Scientist: Let's start with the two chains. The target is a lysozyme inhibitor LprI family protein from Xanthomonas, possibly just one domain of it, and the binder is an 80-residue minibinder.

Target: MIIDQARNQVHMTMRPGWICLVLLFSASSLAKERCHDLETTVDSNKCRSGEVDRSQQRLAEYLAAARTRAIATLAVSGEAFDNAQAAWTSYKTLHCSNIRQRWTGATVGTAKAARCAVDLNDQRAHDLWKSYLTYEDRTPPLLPEPE
Starting binder: QDDDDDDEDEERELAAMKAKIEMLKRLLKALKKFMSDADDGDGDDGDDDKEARKFLKRLYDRLLVALGVAIFRYKQAKNQ

Co-folded model of the target and the binder:
């Protein structure tokens, strides 16, 4: 009786915390569009530039890690790795320029191009992680899965 | 005065990054030598030996990636 009561108290305390954490994650997803809600166009553009810079920084770190692993332990030449990255960079530049052009005459063109860059940077970081920074068995990845 | 000097703090941070890079290089060199010496041992390839070699290769991978990231961060910090 007393031992069961103590166990139930510990379990009850831990259970409510887990439920609250799940709900908080859902609310955080809705907050992703904060740059759009800023009061001025100048403030919104500064916020979007920060998002681009942070995504580029994350990609650059995953690139450095992936390149190191690929060359040292996966028999991918530095030239081949760099050529693939250069081709991807050219694709991103041209595609996001087309997205800006698609919105010619609209005030949202800068925002659309910035989202294009962020989305492609994040997708590339994830592709590099999956290709070069994981193992085929259950060994933990060399870096966390980028989100 | 004891107030922050951004130049002194930056120099201290860059020196710490450089020290980390040099430590990782020494660890990788020592680990590579240890792995090479272990491979030159006798032909006893039991399951424990296979798991030990796998663990050492995984450790080598982690230190190598840590070095690559450390070098990148150091170069970036120097360029602001």
């Amino acid at each position: 009786m007393i031992i069961d009561q103590a166990r139930n108290q510990v379990h009850m305390t831990m259970r409510p915390g887990w439920i609250c954490l799940v709900l908080l994650f859902s609310a955080s997803s809705l907050a992703k569009e904060r740059c759009h809600d800023l009061e001025t166009t100048v403030d919104s553009n500064k916020c979007r530039s920060g998002e681009v810079d942070r995504s580029q920084q994350r990609l650059a770190e995953y690139l450095a890690a992936a390149r190191t692993r690929a060359i040292a332990t996966l028999a991918v030449s530095g030239e081949a790795f760099d050529n693939a990255q250069a081709a991807w960079t050219s694709y991103k530049t041209l595609h996001c320029s087309n997205i800006r052009q698609r919105w010619t005459g609209a005030t949202v063109g800068t925002a659309k191009a910035a989202r294009c860059a962020v989305d492609l940077n994040d997708q590339r970081a994830h592709d590099l992680w999956k290709s070069y920074l994981t193992y085929e068995d259950r060994t933990p990845p060399l870096l966390p899965e980028p989100e | 005065q004891d107030d922050d000097d951004d130049d002194e703090d930056e120099e201290r941070e860059l020196a710490a990054m450089k020290a980390k890079i040099e430590m990782l290089k020494r660890l990788l060199k020592a680990l590579k030598k240890f792995m090479s010496d272990a491979d030159d041992g006798d032909g006893d390839d039991g399951d424990d030996d296979k798991e030990a070699r796998k663990f050492l290769k995984r450790l080598y991978d982690r230190l190598l990636v840590a070095l690559g990231v450390a070098i990148f961060r150091y170069k970036q910090a120097k360029n602001q």

How does the starting design sit?

Colleague: Its second helix lies against two parts of the target: a helical stretch from Q57 to A72 and a loop from Y135 to L142. Toward the loop, binder K54 and R58 form salt bridges with target D137, and R62 hydrogen-bonds to the backbone of P140 and P141. In the middle, binder D61 pairs with target R69, while L64, V65 and V69 pack on A65, T68, A72 and L142. Toward the far end, F72 packs on A60, E61 and A64, R73 pairs with E61, and Q76 hydrogen-bonds to Q57. These structures and rankings are all computed, none measured, so take every effect on binding as a prediction.

Scientist: The first trial combines G43->E, D61->E and F72->V. G43 is in a loop and touches nothing on the target. D61 pairs with R69 and also meets Y135 and L142, and F72 covers A60, E61 and A64. What happens?

Colleague: The trial ranks level with the start, which remains the working design. E61 keeps the R69 salt bridge and adds T73, V72 still packs on the same three residues, and E43 touches nothing. The binder also shifts, so the contacts don't isolate any one mutation. The longer acid and the smaller hydrophobic side chain both seem to be accommodated.

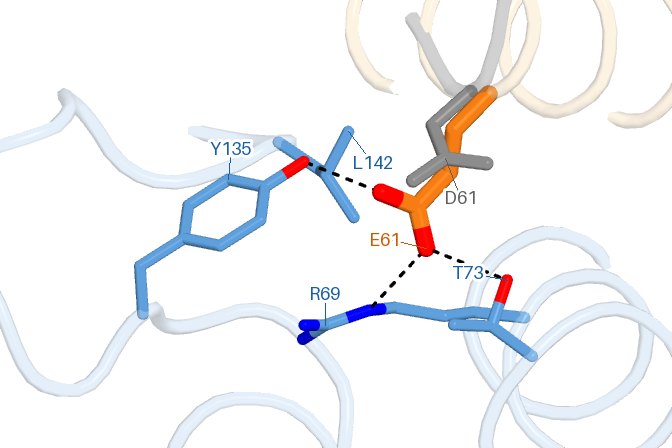
D61->E, with the old side chain gray, the new one orange and target residues R69, T73, Y135 and L142 blue; the old binder is laid onto the new pose. Dashes in these pictures mark polar contacts in a single prediction; the description keeps to bonds found in a majority of the models.

Scientist: Next, still from the start: Y60->F, R73->L and Q76->P. Y60 only grazes target T73, R73 holds the salt bridge with E61, and Q76 holds the hydrogen bond to Q57.

Colleague: This trial is predicted to impair binding badly, so the start stays. F60 now packs on T73, but L73 and P76 lose their target contacts. Leucine has no charge to offer E61, and proline tends to disturb a helix. Either could contribute, and the trial can't separate them.

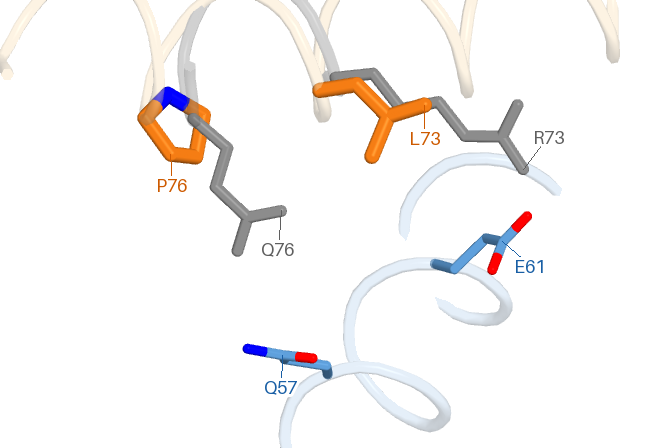
R73->L and Q76->P, with target residues Q57 and E61.

Scientist: What about G43->E with G68->A? G43 is still clear of the target, and G68 sits mid-helix, just brushing A64 and T68.

Colleague: That pair comes out ahead in the prediction and becomes the working design. A68 now packs on T68, D61 gains contacts with R69 and T73, and V65 trades A65 for L143. Alanine adds a little hydrophobic surface and usually suits a helix better than glycine, which may help. E43 makes no contact, but the two mutations came together, so the credit remains shared.

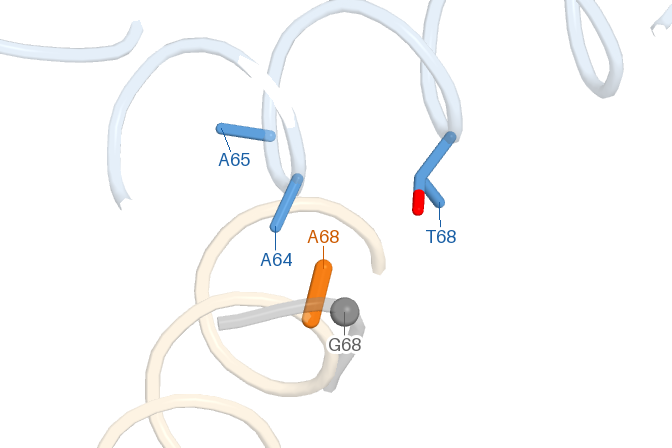
G68->A, with target residues A64, A65 and T68.

Scientist: From that design, D61->E returns, this time with R73->K. D61 pairs with R69 and bonds to T73 and Y135; R73 pairs with E61.

Colleague: No real change is predicted, and the working design stands. E61 keeps its salt bridge and polar contacts, while K73 only skims target E61. Lysine keeps the positive charge, which may be why the weaker contact carries no visible cost.

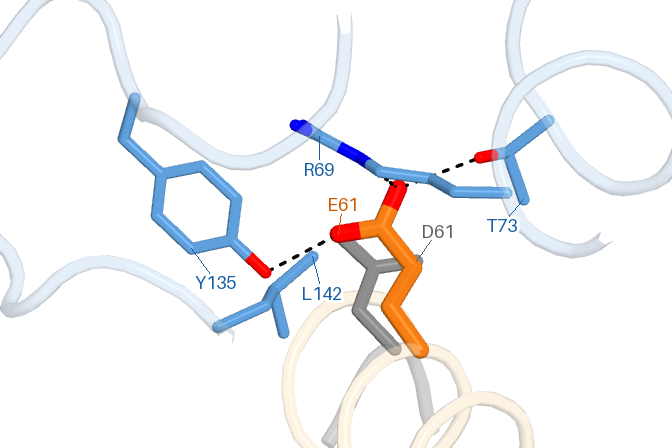
D61->E, with target residues R69, T73, Y135 and L142.

Scientist: Now a more drastic trial: Y60->N, R62->M and F72->N. Y60 packs on T73, R62 bonds to the backbone of P140 and P141 and packs on L142, and F72 covers A60, E61 and A64.

Colleague: Despite the losses, it ranks about the same, and nothing is carried forward. N60 touches nothing and N72 keeps only A64, but M62 packs on M14, W18 and L142. Methionine's hydrophobic contacts may offset what the other positions lose, though that is only an inference from the combined result.

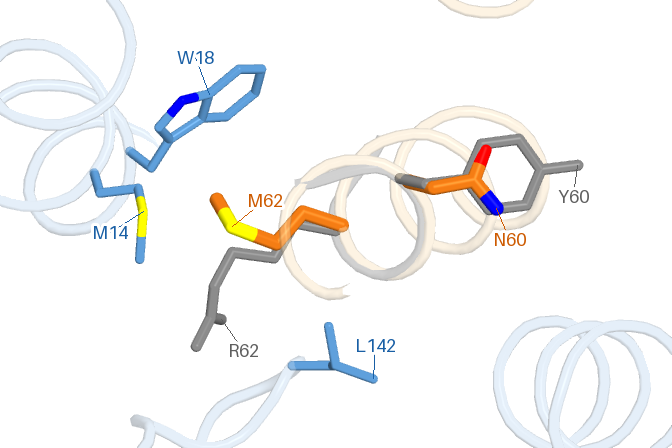
Y60->N and R62->M, with target residues M14, W18 and L142; the old binder is laid onto the new pose.

Scientist: Then K54->Y, L64->H and V69->R. K54 pairs with D137, L64 packs on T68 and A72, and V69 packs on E61 and L143.

Colleague: This one ranks far lower, and the working design is unchanged. Y54 hydrogen-bonds to D137 and T139, and R69 even gains a salt bridge with target E61. H64, however, keeps T68 and loses A72. A more polar side chain at a hydrophobic contact is a plausible cost, but the three mutations can't be told apart. The new salt bridge clearly doesn't rescue the set.

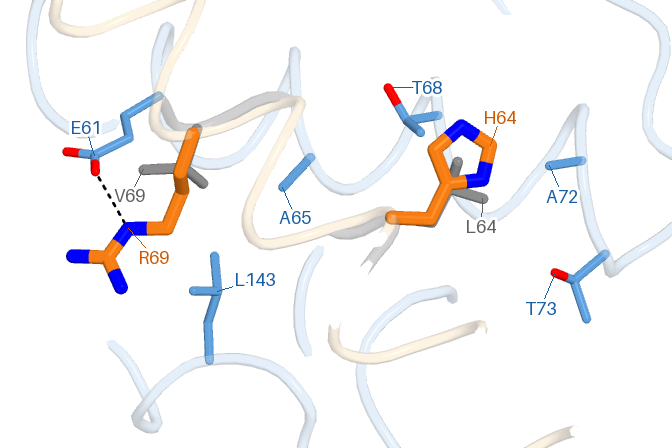
L64->H and V69->R, with target residues E61, A65, T68, A72, T73 and L143.

Scientist: K54->Y appears again, with R58->T and R62->M. Here R58 pairs with D137, bonds to T139 and packs on Y135, while R62 holds the P140 and P141 backbone and L142.

Colleague: The trial comes out behind in the prediction, so it is set aside. Y54 again bonds to D137 and T139, T58 hardly reaches Y135 or T139, and M62 packs only on L142. Threonine is shorter and uncharged, so it can't replace arginine's salt bridge. That may account for part of the drop.

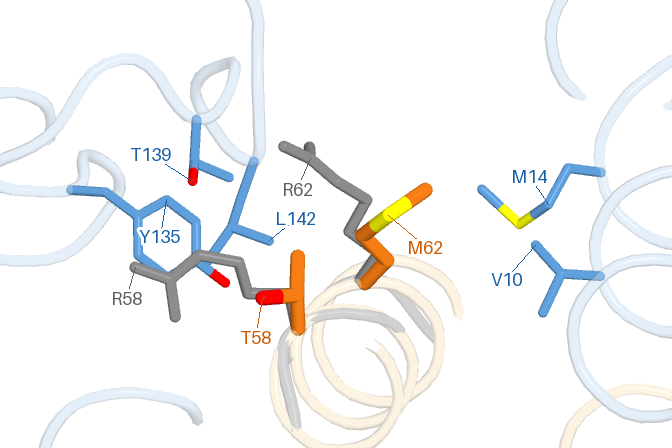
R58->T and R62->M, with target residues V10, M14, Y135, T139 and L142; the old binder is laid onto the new pose.

Scientist: What if L64->S is paired with A68->Y? L64 packs on T68 and A72, and A68 packs on T68.

Colleague: It is expected to hurt, and by a wide margin; the working design stays. S64 only grazes T68. Y68 still packs there, but the binder shifts, and V65 and V69 both lose L143. Serine gives up hydrophobic surface and tyrosine is much bulkier than alanine, so either mutation could be responsible.

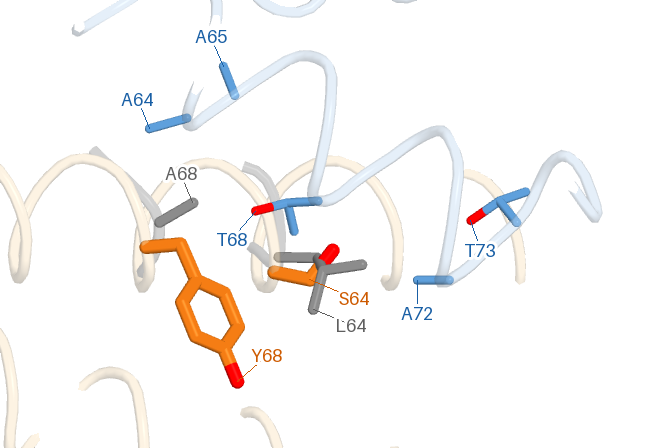
L64->S and A68->Y, with target residues A64, A65, T68, A72 and T73.

Scientist: Next come D61->E, L64->I and F72->V together. D61 pairs with R69 and meets T73, Y135 and L142, L64 packs on T68 and A72, and F72 covers A60, E61 and A64.

Colleague: This set is predicted to improve binding, and all three mutations enter the working design. E61 keeps its partners and now packs on T73. I64 keeps T68 but drops A72, and V72 keeps A60 and E61 but drops A64. Elsewhere, K57 reaches T73, V65 regains A65 and A68 adds A64. All three swaps preserve charge or hydrophobic character, and the gain may come from a better overall fit; no single mutation earns the credit.

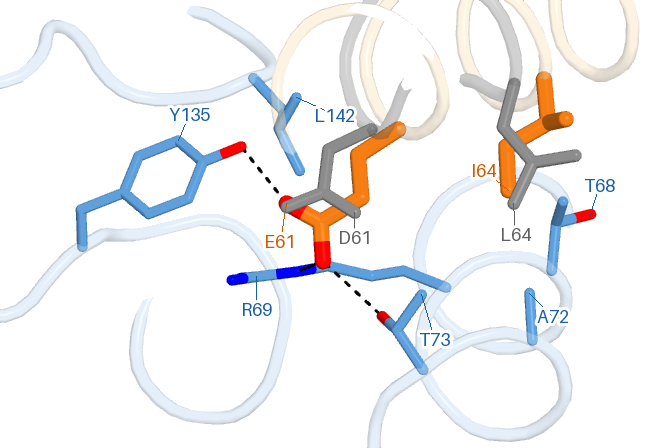
D61->E and L64->I, with target residues T68, R69, A72, T73, Y135 and L142.

Scientist: Now away from the interface: L27->T in helix 1 and A52->M in helix 2, neither touching the target.

Colleague: The trial ranks level, and the working design holds. T27 and M52 don't reach the target either, which fits the lack of a visible effect.

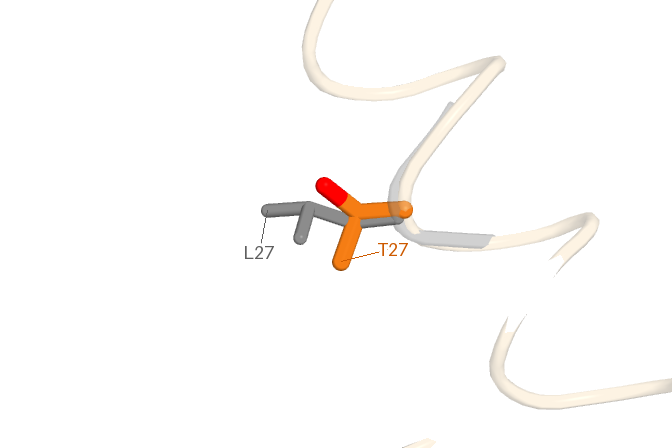
L27->T, with no target residue close enough to be drawn.

Scientist: Back at the interface: K54->Q, K57->L and A68->L. K54 now barely meets D137, K57 packs on T73, and A68 packs on A64 and T68.

Colleague: Binding is predicted to be much impaired, so none of it is kept. Q54 and L57 make no target contact, and L68 keeps only T68. The binder shifts, E61 loses its packing on Y135, and I64 loses T68. Leucine's extra bulk at 68 may push the neighbors away, but the other two mutations could also contribute.

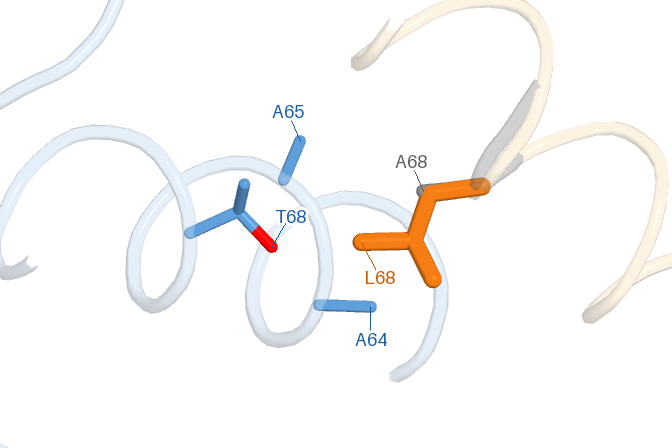
A68->L, with target residues A64, A65 and T68; the old binder is laid onto the new pose.

Scientist: And A30->E in helix 1 with D42->P in the loop? Both sit clear of the target.

Colleague: No meaningful difference is predicted, and the working design stays put. The new residues make no contact. Binder E61 loses its packing on Y135, without a visible penalty.

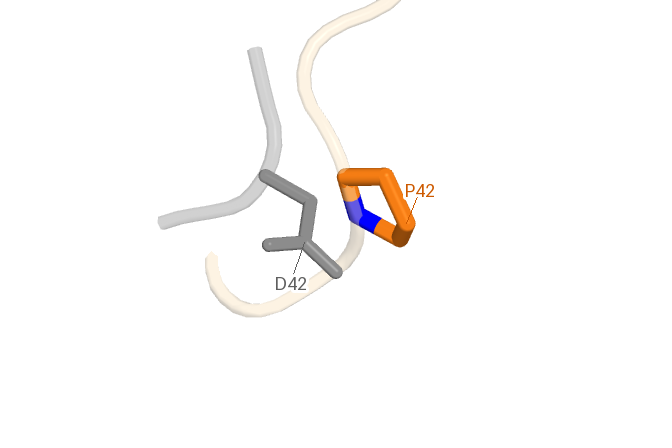
D42->P, with no target residue close enough to be drawn.

Scientist: D37->E, with A52->M again. Neither old residue contacts the target.

Colleague: It ranks about even, so there's nothing to carry forward. E37 preserves the charge, and both new side chains remain away from the target.

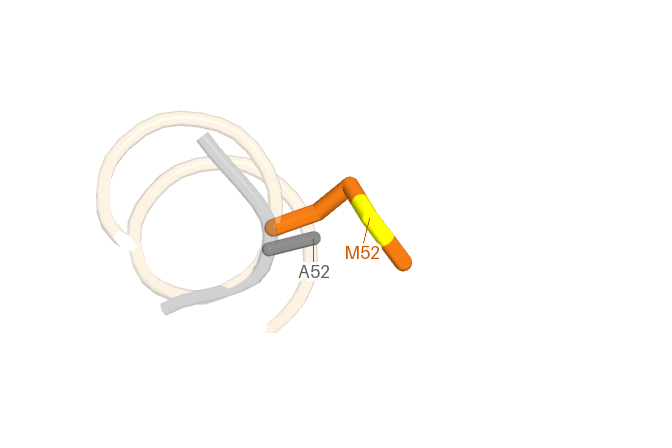
A52->M, with no target residue close enough to be drawn.

Scientist: D37->E once more, now with A38->V and A70->T, all three away from the interface.

Colleague: Again the ranking hardly moves, and the working design remains. None of the replacements gains a target contact, so the interface offers no reason for a change.

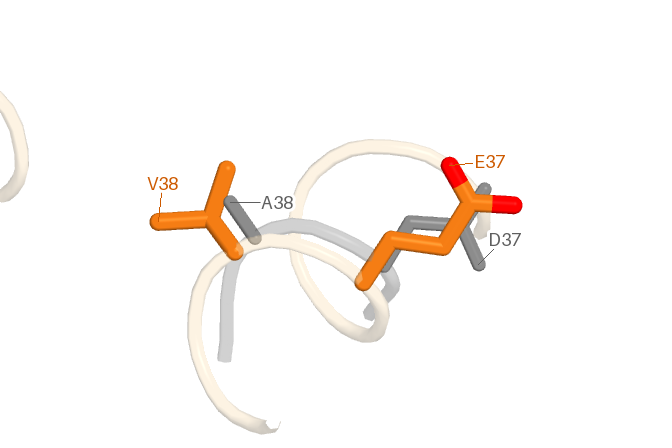
D37->E and A38->V, with no target residue close enough to be drawn.

Scientist: F34->A, A38->V and L63->T? They don't touch the target, but two of them remove hydrophobic bulk.

Colleague: The prediction still shows no clear change, and the working design is kept. The new residues have no target contacts. Any effect on the binder's own packing isn't something these contacts can show.

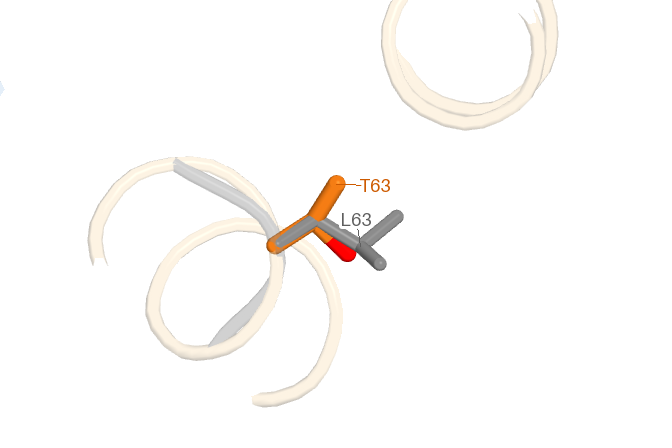
L63->T, with no target residue close enough to be drawn.

Scientist: Then K57->N, I64->Q and V65->L. K57 packs on T73, I64 on T68, and V65 on A65, L142 and L143.

Colleague: This trial ranks lower, and the working design stands. N57 touches nothing, and Q64 only skims T68 and A72. L65 gains T68 and R69 but loses L143. Polar glutamine is a poor match for a hydrophobic contact, which may explain some of the loss, though all three changed together.

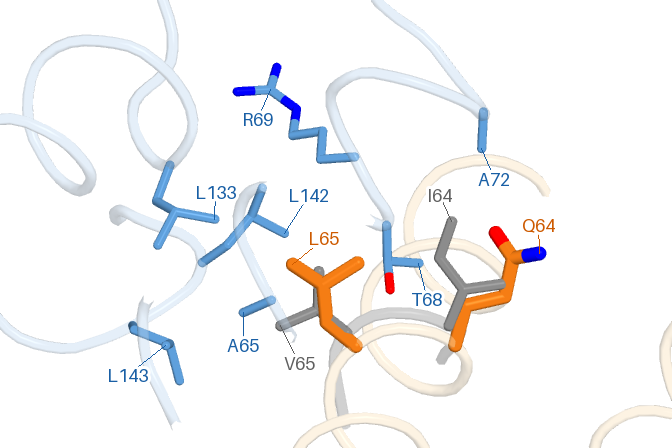
I64->Q and V65->L, with target residues A65, T68, R69, A72, L133, L142 and L143.

Scientist: So which design finishes on top?

Colleague: The one carrying G43->E, D61->E, L64->I, G68->A and F72->V. It ranks far above the start, and its interface is predicted with confidence.

Final binder: QDDDDDDEDEERELAAMKAKIEMLKRLLKALKKFMSDADDGDEDDGDDDKEARKFLKRLYERLIVALAVAIVRYKQAKNQ

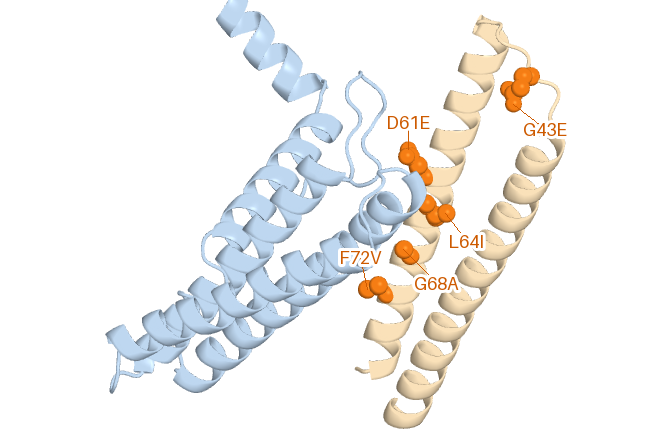
The whole final complex, with the target pale blue, the binder pale orange and the side chains that differ from the start shown as orange spheres.

Scientist: What does this target seem to want from a binder?

Colleague: The predictions favor one helix with charged and hydrophobic side chains matched to their neighbors. At 61, an acid suits target R69; aspartate and glutamate both serve. At 58, arginine meets D137 and Y135, and its one replacement, threonine, was in a set that fell behind. At 73, a positive charge faces E61: lysine was tolerated, while leucine fell far behind alongside a proline at 76.

Position 64 favors leucine or isoleucine against T68; histidine, serine and glutamine all appeared in losing sets. Valine works at 65 and 69, though their replacements were never tested alone. Position 68 favors small alanine, with tyrosine and leucine both in sets that ranked far lower. Position 72 is more forgiving: phenylalanine and valine both work, and even asparagine was in a set that held level. Arginine at 62 reaches the proline backbone, but methionine's results were mixed, so it isn't clearly essential.

What to avoid, then, is polar side chains at 64, bulk at 68, and losing the charges at 58 and 73, with the caution that those warnings come from combined mutations. Changes away from the interface mostly leave the prediction where it was.